Mutations of a minibinder against a Streptomyces DsbA family protein

The target is a DsbA family protein from an unclassified Streptomyces.

Target sequence: MTDSVILDVWCELQCPDCHSALDDVRALRARYGDRLDIRLRHFPLEKHKHAFAAAQAAEEAIEQGQGWHYVEAVLARTADLAKGGEPVLIDVARELGLDAEEFDTALIDGRHMLIVDADQAEGKAIGVTGTPTYVIDGERLDGGKSQQGLRERIEEIADRLLAAGPA

Starting binder sequence: MLTERQEWAVEHLIKNTEKRSKKKGVSADEALDKVVKFNKKRGGRLDPEIVWNIIQKAREVLKNR

This is the structural model for those sequences.
Amino acid sequence: MTDSVILDVWCELQCPDCHSALDDVRALRARYGDRLDIRLRHFPLEKHKHAFAAAQAAEEAIEQGQGWHYVEAVLARTADLAKGGEPVLIDVARELGLDAEEFDTALIDGRHMLIVDADQAEGKAIGVTGTPTYVIDGERLDGGKSQQGLRERIEEIADRLLAAGPA
Amino acid sequence: MLTERQEWAVEHLIKNTEKRSKKKGVSADEALDKVVKFNKKRGGRLDPEIVWNIIQKAREVLKNR
């Protein structure tokens, strides 16, 4: 049995509501540390021209151990990303000290595209219609229009699971 | 038979593979081999049978072009 609780967060890196949700993600990370495994799940919207590439870049950042830090940096620069495209994704990686050449290679060779496609397909199958959407212990929590109360609900579920499941 | 979502993934993979093939000056098969290599190493998050079916379908389509 694992000691960590899984929180899946379906996000889209050009989504303003995902940017607004970062405060809650930071608070959850601070409260639970490694006991809450906050996993990025991709839900790129076709209307956002660079969302699919940004999702692939985030997966490369995960491979390099800095996934959520990268996501936060990209979400802080949505206007730049909209104007500049993939070079902005590489610049963010470089600014964070990640292997920017590997980022450029990853976006070119498509190594992460299948996991992004799989996340989007799973999201659609479980009823994700917008971002951010949270799933914990099978409960879907829709945060697209309102974040109010969602962190507290996540904490209630996480606390219950952590109390009930000794290693 | 592939689901509608898997057909979308096949089409997306084909377009990206052709783009990489042109940019790197390699065959479509060689470009696709890199995607295969990285996805073979990926644990847990991808169903290997689904990945195999998507990649094989993309390879068939690319060979017929």
């Amino acid at each position: 049995m694992t000691d960590s609780v899984i929180l899946d967060v379906w996000c889209e890196l050009q989504c303003p509501d995902c940017h607004s949700a970062l405060d809650d993600v930071r608070a959850l990370r601070a409260r639970y540390g490694d006991r809450l495994d906050i996993r990025l799940r991709h839900f790129p919207l076709e209307k956002h021209k660079h969302a699919f590439a940004a999702a692939q870049a985030a997966e490369e950042a995960i491979e390099q151990g800095q996934g959520w830090h990268y996501v936060e940096a990209v979400l802080a620069r949505t206007a730049d990303l909209a104007k500049g495209g993939e070079p902005v994704l590489i610049d963010v990686a470089r600014e964070l000290g990640l292997d920017a050449e590997e980022f450029d290679t990853a976006l070119i060779d498509g190594r992460h595209m299948l996991i992004v496609d799989a996340d989007q397909a799973e999201g659609k199958a479980i009823g994700v219609t917008g971002t951010p959407t949270y799933v914990i212990d099978g409960e879907r929590l829709d945060g697209g229009k309102s974040q109010q109360g969602l962190r507290e609900r996540i904490e209630e579920i996480a606390d219950r699971l952590l109390a009930a499941g000794p290693a | 038979m592939l689901t509608e979502r898997q057909e979308w993934a096949v089409e997306h993979l084909i377009k990206n593979t052709e783009k990489r093939s042109k940019k790197k000056g390699v065959s479509a098969d060689e470009a696709l081999d890199k995607v295969v290599k990285f996805n073979k190493k990926r644990g847990g998050r991808l169903d290997p049978e689904i990945v195999w079916n998507i990649i094989q379908k993309a390879r068939e389509v690319l060979k017929n072009r």

All structures and binding effects here are computed estimates that await experimental confirmation.

1. The mutant with leucine in place of binder Ala9 is set against the starting design, and its predicted binding is superior. The starting design has no reliable placement, whereas Leu9, in helix 1, rests against target Met113, Leu114 and Asp117. The larger hydrophobic side chain probably provides an anchor on this target helix. This mutant becomes the incumbent.

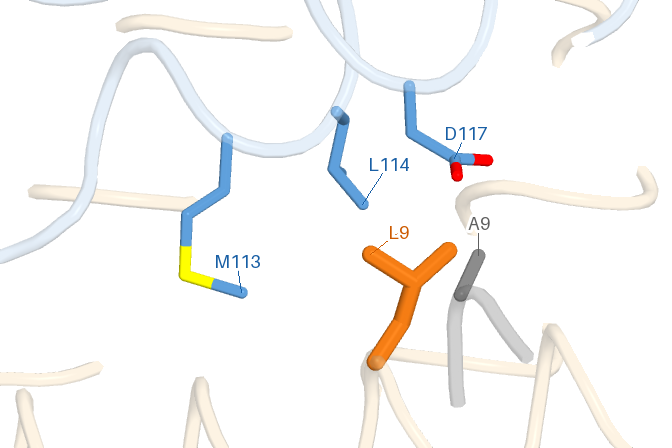
Leucine in place of Ala9, with the old side chain gray, the new one orange, and target Met113, Leu114 and Asp117 blue. Dashes in these pictures mark polar contacts in a single prediction; some don't hold up in repeat predictions, and the text doesn't count them.

2. This mutant has isoleucine in place of Leu13, lysine in place of both Asn39 and Arg45, and methionine in place of Ile54. The predicted call is enhanced binding. Ile13 firms up a marginal contact with target Met113, and Lys39, in helix 2, forms a salt bridge with target Glu63. Positions 45 and 54 lose their contacts. The pose shifts, bringing binder His12 onto target Phe52 and binder Phe38 onto target Met113 and Leu114. Credit cannot be apportioned, and all four mutations are kept.

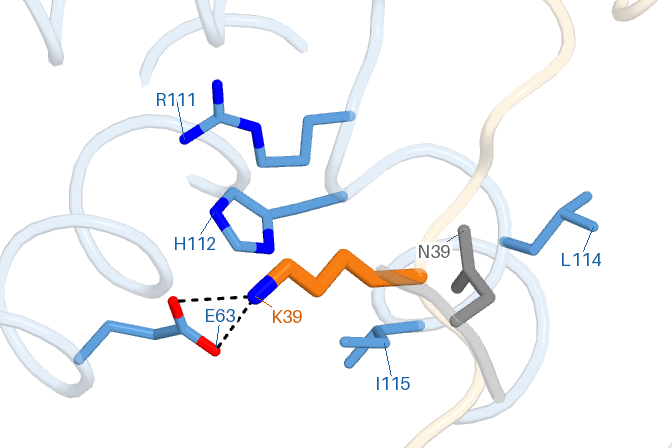
Lysine in place of Asn39, with target Glu63, Arg111 and His112.

3. According to the prediction, leucine in place of Phe38 makes the binder much worse at holding the target. In helix 2, Phe38 spans target Met113 and Leu114, while leucine reaches only Leu114. Reduced hydrophobic coverage may contribute in this pose. The incumbent stands.

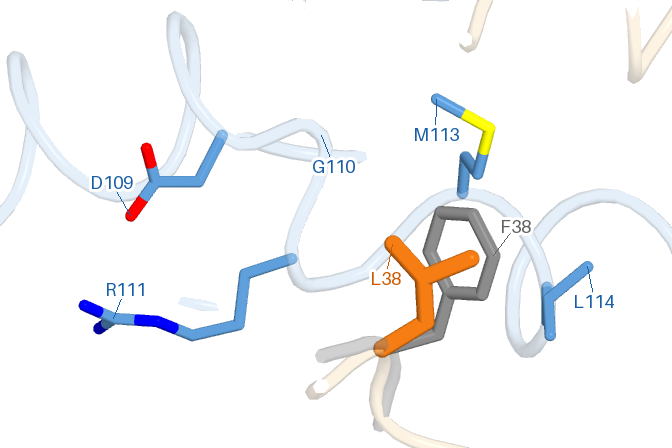
Leucine in place of Phe38, with target Met113 and Leu114.

4. Carrying glutamine in place of Asn16, the binder is severely impaired in predicted binding relative to the incumbent. Asn16, in helix 1, lies against target Ile108 and Asp109, but the mutant cannot be placed reliably. Glutamine offers the same amide on a longer arm, suggesting a tight limit on length here. Asn16 stays.

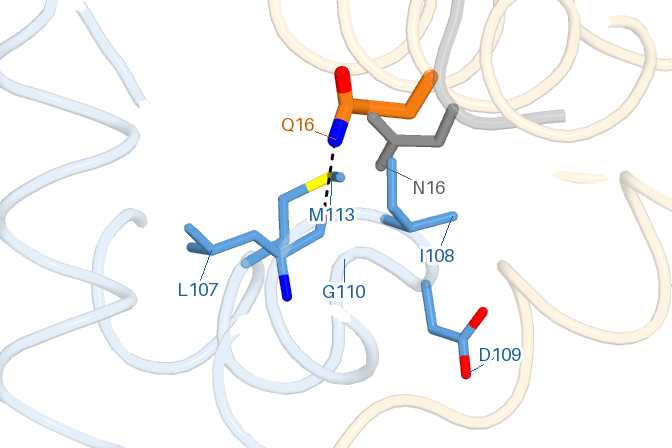
Glutamine in place of Asn16, with target Ile108 and Asp109.

5. A mutant with phenylalanine in place of Leu9, aspartate in place of Asn16, methionine in place of Lys23 and tyrosine in place of Arg42 is far inferior to the incumbent in computed binding. No dependable pose emerges. Binder Lys23 had paired with target Asp104, and binder Arg42 with target Glu59 and Asp119. Removing these positive charges while adding an acid near target Asp109 plausibly suits the acidic surface poorly. The mutant is discarded.

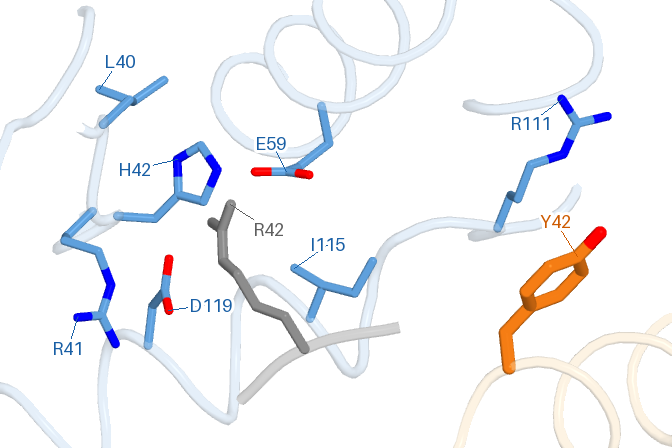
Tyrosine in place of Arg42, laid onto the earlier pose, with target Arg41, Glu59 and Asp119.

6. With leucine in place of Trp8, asparagine in place of His12 and serine in place of Lys39, the predicted call is sharply reduced binding. The pose becomes uncertain. The binder gives up the rings that covered target Phe52 and the charge that paired with target Glu63, and either loss could matter. The incumbent remains.

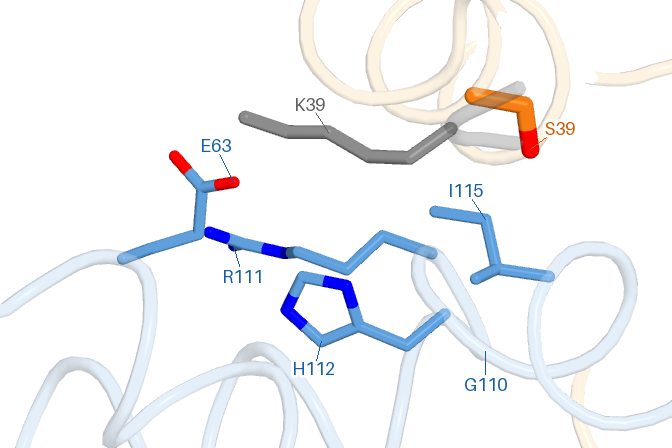
Serine in place of Lys39, with target Glu63, Arg111 and His112.

7. According to the prediction, leucine in place of Ala28, arginine in place of Leu46 and isoleucine in place of Val51 make the binder better at holding the target. Ile51, in helix 3, reaches target Leu114, which valine did not, and Arg46 preserves the loop's contact with that residue. Leu28 makes no lasting contact, while binder Arg20 now meets target Asp109. Fuller burial of Leu114 may help. All three mutations are carried forward.

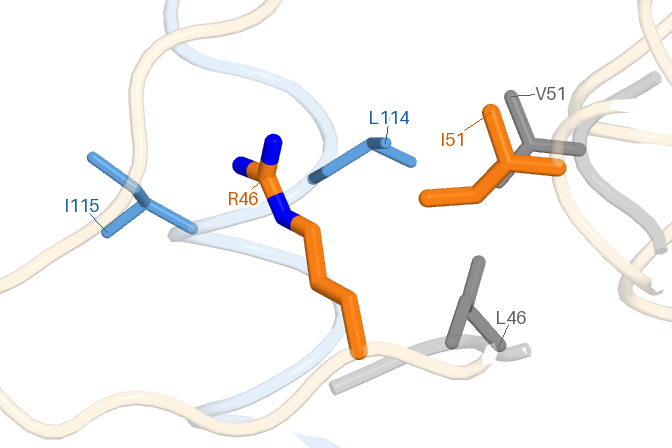
Arginine in place of Leu46 and isoleucine in place of Val51, with target Leu114 and Ile115.

8. Carrying proline in place of Glu4, glutamine in place of His12 and leucine in place of Phe38, the binder is greatly impaired in modelled binding. Gln12 loses histidine's contact with target Phe52 and only grazes target Met113. Pro4 lies off the interface but could disturb helix 1. Leu38 here retains both target Met113 and Leu114, so lost coverage at position 38 cannot explain this result. The incumbent stands.

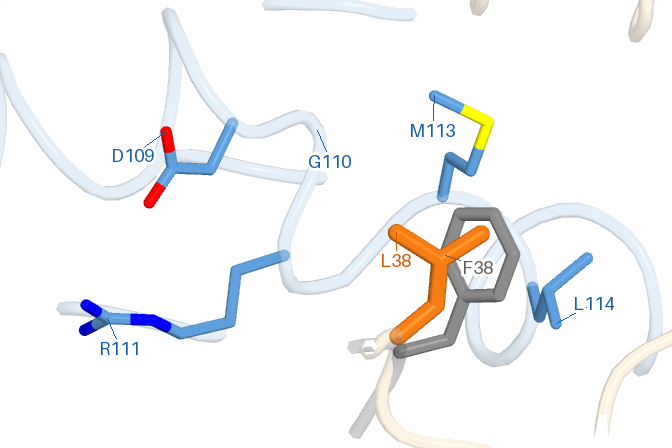
Leucine in place of Phe38, with target Arg111, Met113 and Leu114.

9. The mutant with valine in place of Ile14, alanine in place of Val36 and glutamate in place of Lys37 is set against the incumbent, and its predicted binding is superior. None of the new side chains steadily touches the target, so the effect is presumably indirect. Binder Leu9 regains target Leu114, binder Asn16 hydrogen-bonds to the backbone of target Ile108, and binder Lys23 pairs with target Glu101. Binder Phe38 leaves target Met113 and Leu114. This mutant becomes the incumbent.

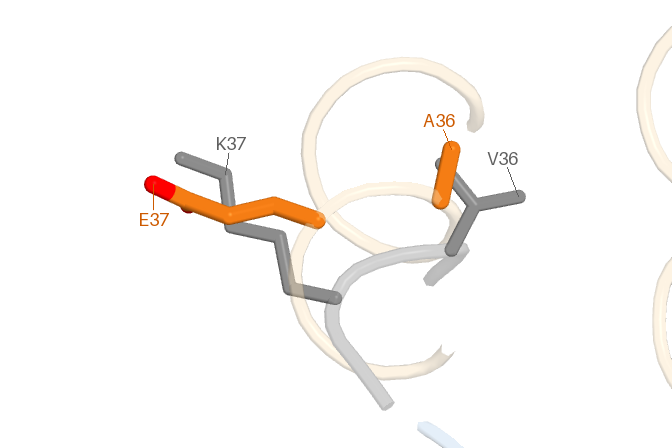
Glutamate in place of Lys37 and alanine in place of Val36, with no target residue close enough to draw.

10. For phenylalanine in place of Arg42, tyrosine in place of Arg46 and histidine in place of Met54, the predicted call is strongly reduced binding. The aromatic residues still contact the target, but the loop forfeits salt bridges from position 42 to target Glu59 and Glu63 and from position 46 to target Asp117. His54 also loses methionine's contact with target Leu114. Ring packing seemingly cannot offset these losses, and the mutant is dropped.

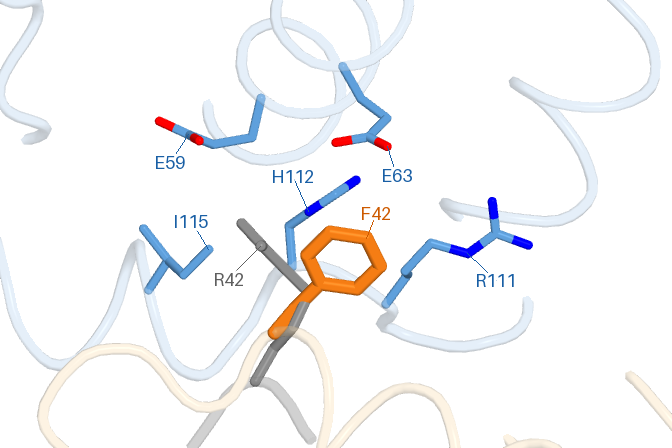
Phenylalanine in place of Arg42, with target Glu59, Glu63, His112 and Ile115.

11. According to the prediction, alanine in place of Leu9 makes the binder much worse at holding the target. Leucine sits against target Met113, Leu114 and Asp117, whereas alanine only brushes the first two. This reversal of the first mutation supports an anchoring role for Leu9, which is retained.

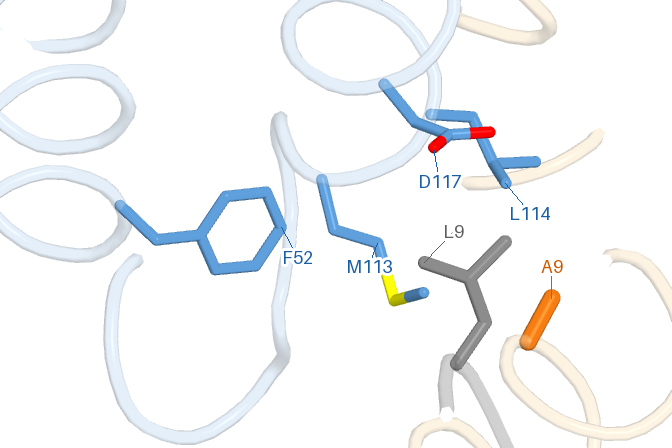
Alanine in place of Leu9, with target Met113, Leu114 and Asp117.

12. Carrying lysine in place of Arg5 and leucine in place of both Val35 and Arg46, the binder is heavily impaired in predicted binding. Lys5 preserves the bonds to target Asp117 and Gln120, and Leu35 settles against target Asp109. Leu46 still touches target Leu114, but cannot form arginine's hydrogen bond to that residue's backbone or its salt bridge with target Asp117. These are plausible costs, though not isolated. The incumbent remains.

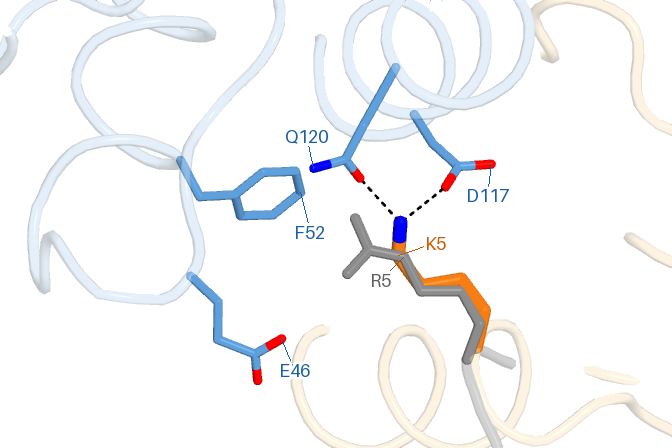
Lysine in place of Arg5, with target Asp117 and Gln120.

13. A mutant with glutamate in place of Lys23, isoleucine in place of Phe38, phenylalanine in place of Gly44 and methionine in place of Arg46 is far inferior to the incumbent in computed binding. Glu23 puts negative charge where lysine paired with target Glu101 and Asp104, and Met46 loses arginine's polar bonds. Phe44 finds no stable contact, while Ile38 keeps its predecessor's partners. Poorer charge complementarity is a likely contributor, and the mutant is discarded.

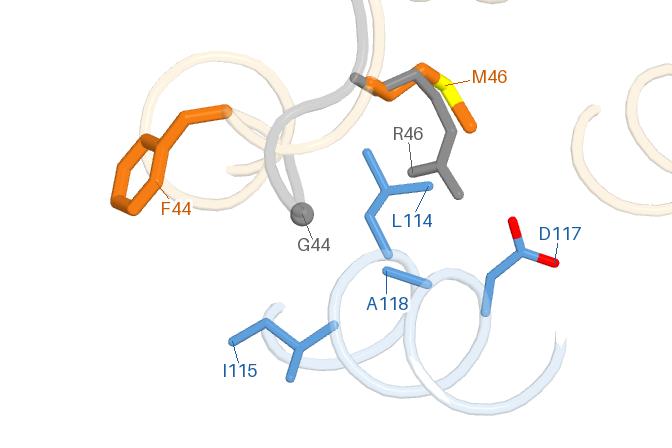
Methionine in place of Arg46 and phenylalanine in place of Gly44, with target Leu114, Asp117 and Ala118.

14. For isoleucine in place of Phe38 alone, the predicted call is essentially unchanged binding. Both side chains lie against target Asp109 and Arg111, although some helix 1 contacts lapse. In the present pose the ring appears dispensable, which points to the other mutations as the source of the preceding loss. The incumbent keeps Phe38.

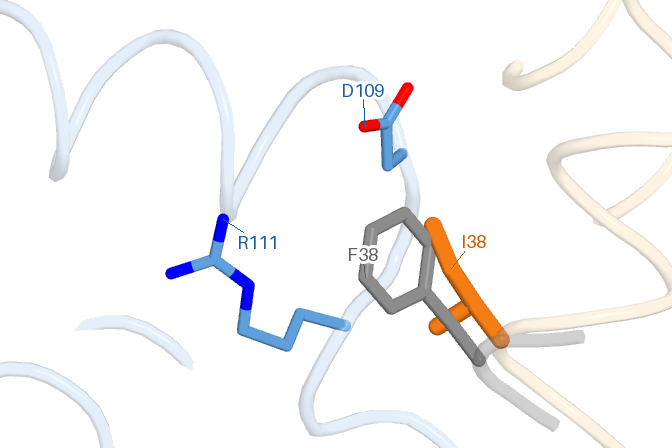
Isoleucine in place of Phe38, with target Asp109 and Arg111.

15. According to the prediction, methionine in place of Arg20, isoleucine in place of Arg42 and tryptophan in place of Arg46 make the binder much worse at holding the target. All three still touch it, but the salt bridges to target Asp109, Glu59, Glu63 and Asp117 disappear. Hydrophobic bulk again seems a poor substitute for positive charge beside these acids. The incumbent stands.

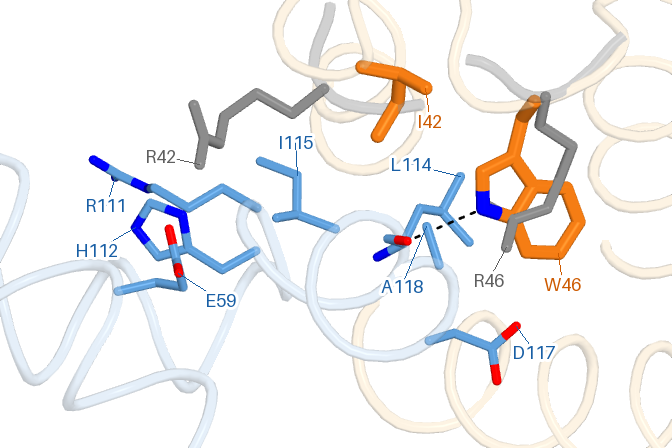
Isoleucine in place of Arg42 and tryptophan in place of Arg46, with target Glu59, Leu114, Ile115 and Asp117.

16. Carrying glutamine in place of Arg5 and glutamate in place of both Lys23 and Lys39, the binder is severely impaired in modelled binding. No reliable pose is found. Arg5 and Lys23 had paired with target acids, and Lys39 had hydrogen-bonded to the backbone of target Asp109 and Gly110. The more negative binder is probably repelled by this surface, and it is not kept.

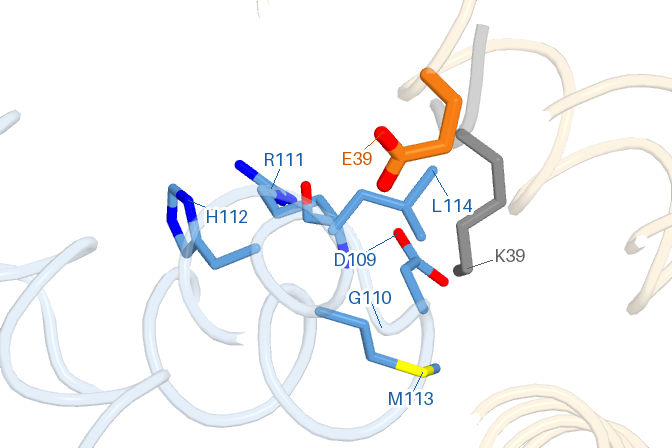
Glutamate in place of Lys39, with target Asp109, Gly110, Met113 and Leu114.

17. The mutant with isoleucine in place of both His12 and Val35 and glutamine in place of Arg42 is set against the incumbent, and its predicted binding is inferior. Ile12 maintains contact with target Phe52 and Met113, and Ile35 rests on target Asp109. Gln42 hydrogen-bonds to the backbone of target Arg111 but loses the salt bridges to target Glu59 and Glu63, which may account for the decline. The incumbent remains.

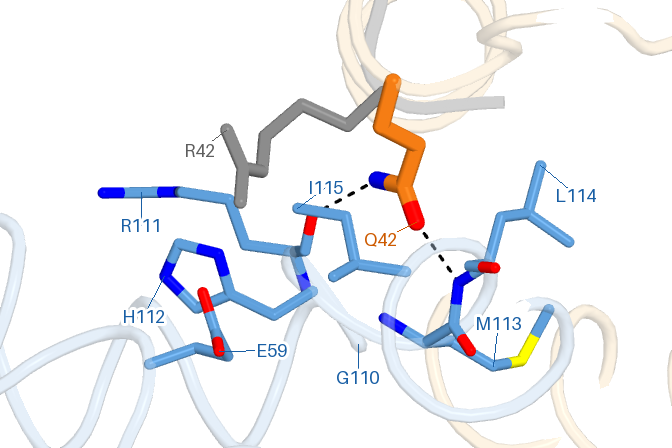
Glutamine in place of Arg42, with target Glu59, Arg111 and Ile115.

The best design overall is mutant 9, which accumulates the mutations of mutants 1, 2, 7 and 9. It has a confidently modelled interface and is predicted to bind far better than the starting design.

Final binder sequence: MLTERQEWLVEHIVKNTEKRSKKKGVSLDEALDKVAEFKKKRGGKRDPEIIWNMIQKAREVLKNR

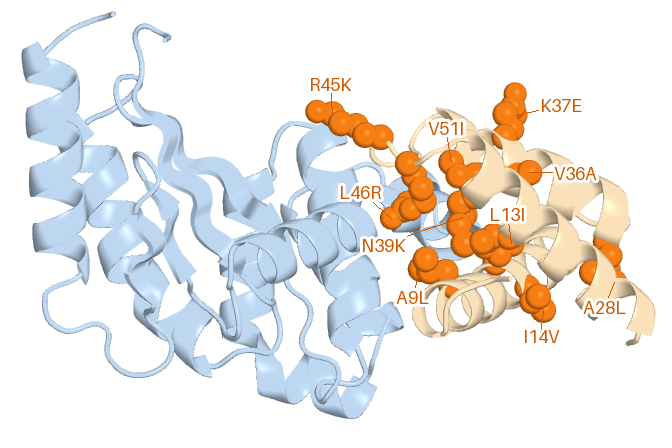
The final complex, with the target pale blue, the binder pale orange, and side chains that differ from the start as orange spheres.

The predictions favor a hydrophobic center surrounded by positive charge. Binder Leu9 is the best-supported anchor on target Met113 and Leu114, a patch also covered by binder Ile13, Ile51 and Met54, while binder Trp8 and His12 cover target Phe52. Binder position 16 prefers a short amide beside target Ile108. Position 38 accepts phenylalanine or isoleucine in the final pose, although leucine fares badly in an earlier one.

Around this center, the predictions favor long basic side chains: binder Arg5 and Arg46 at target Asp117, binder Arg20 at target Asp109, binder Lys23 at target Glu101 and Asp104, and binder Arg42 at target Glu59 and Glu63, with binder Lys39 bonding to the target backbone. This evidence comes from combined mutations, so individual contributions remain uncertain. The changes to avoid are shrinking binder Leu9 to alanine, lengthening binder Asn16, and replacing these basic residues with neutral or acidic ones.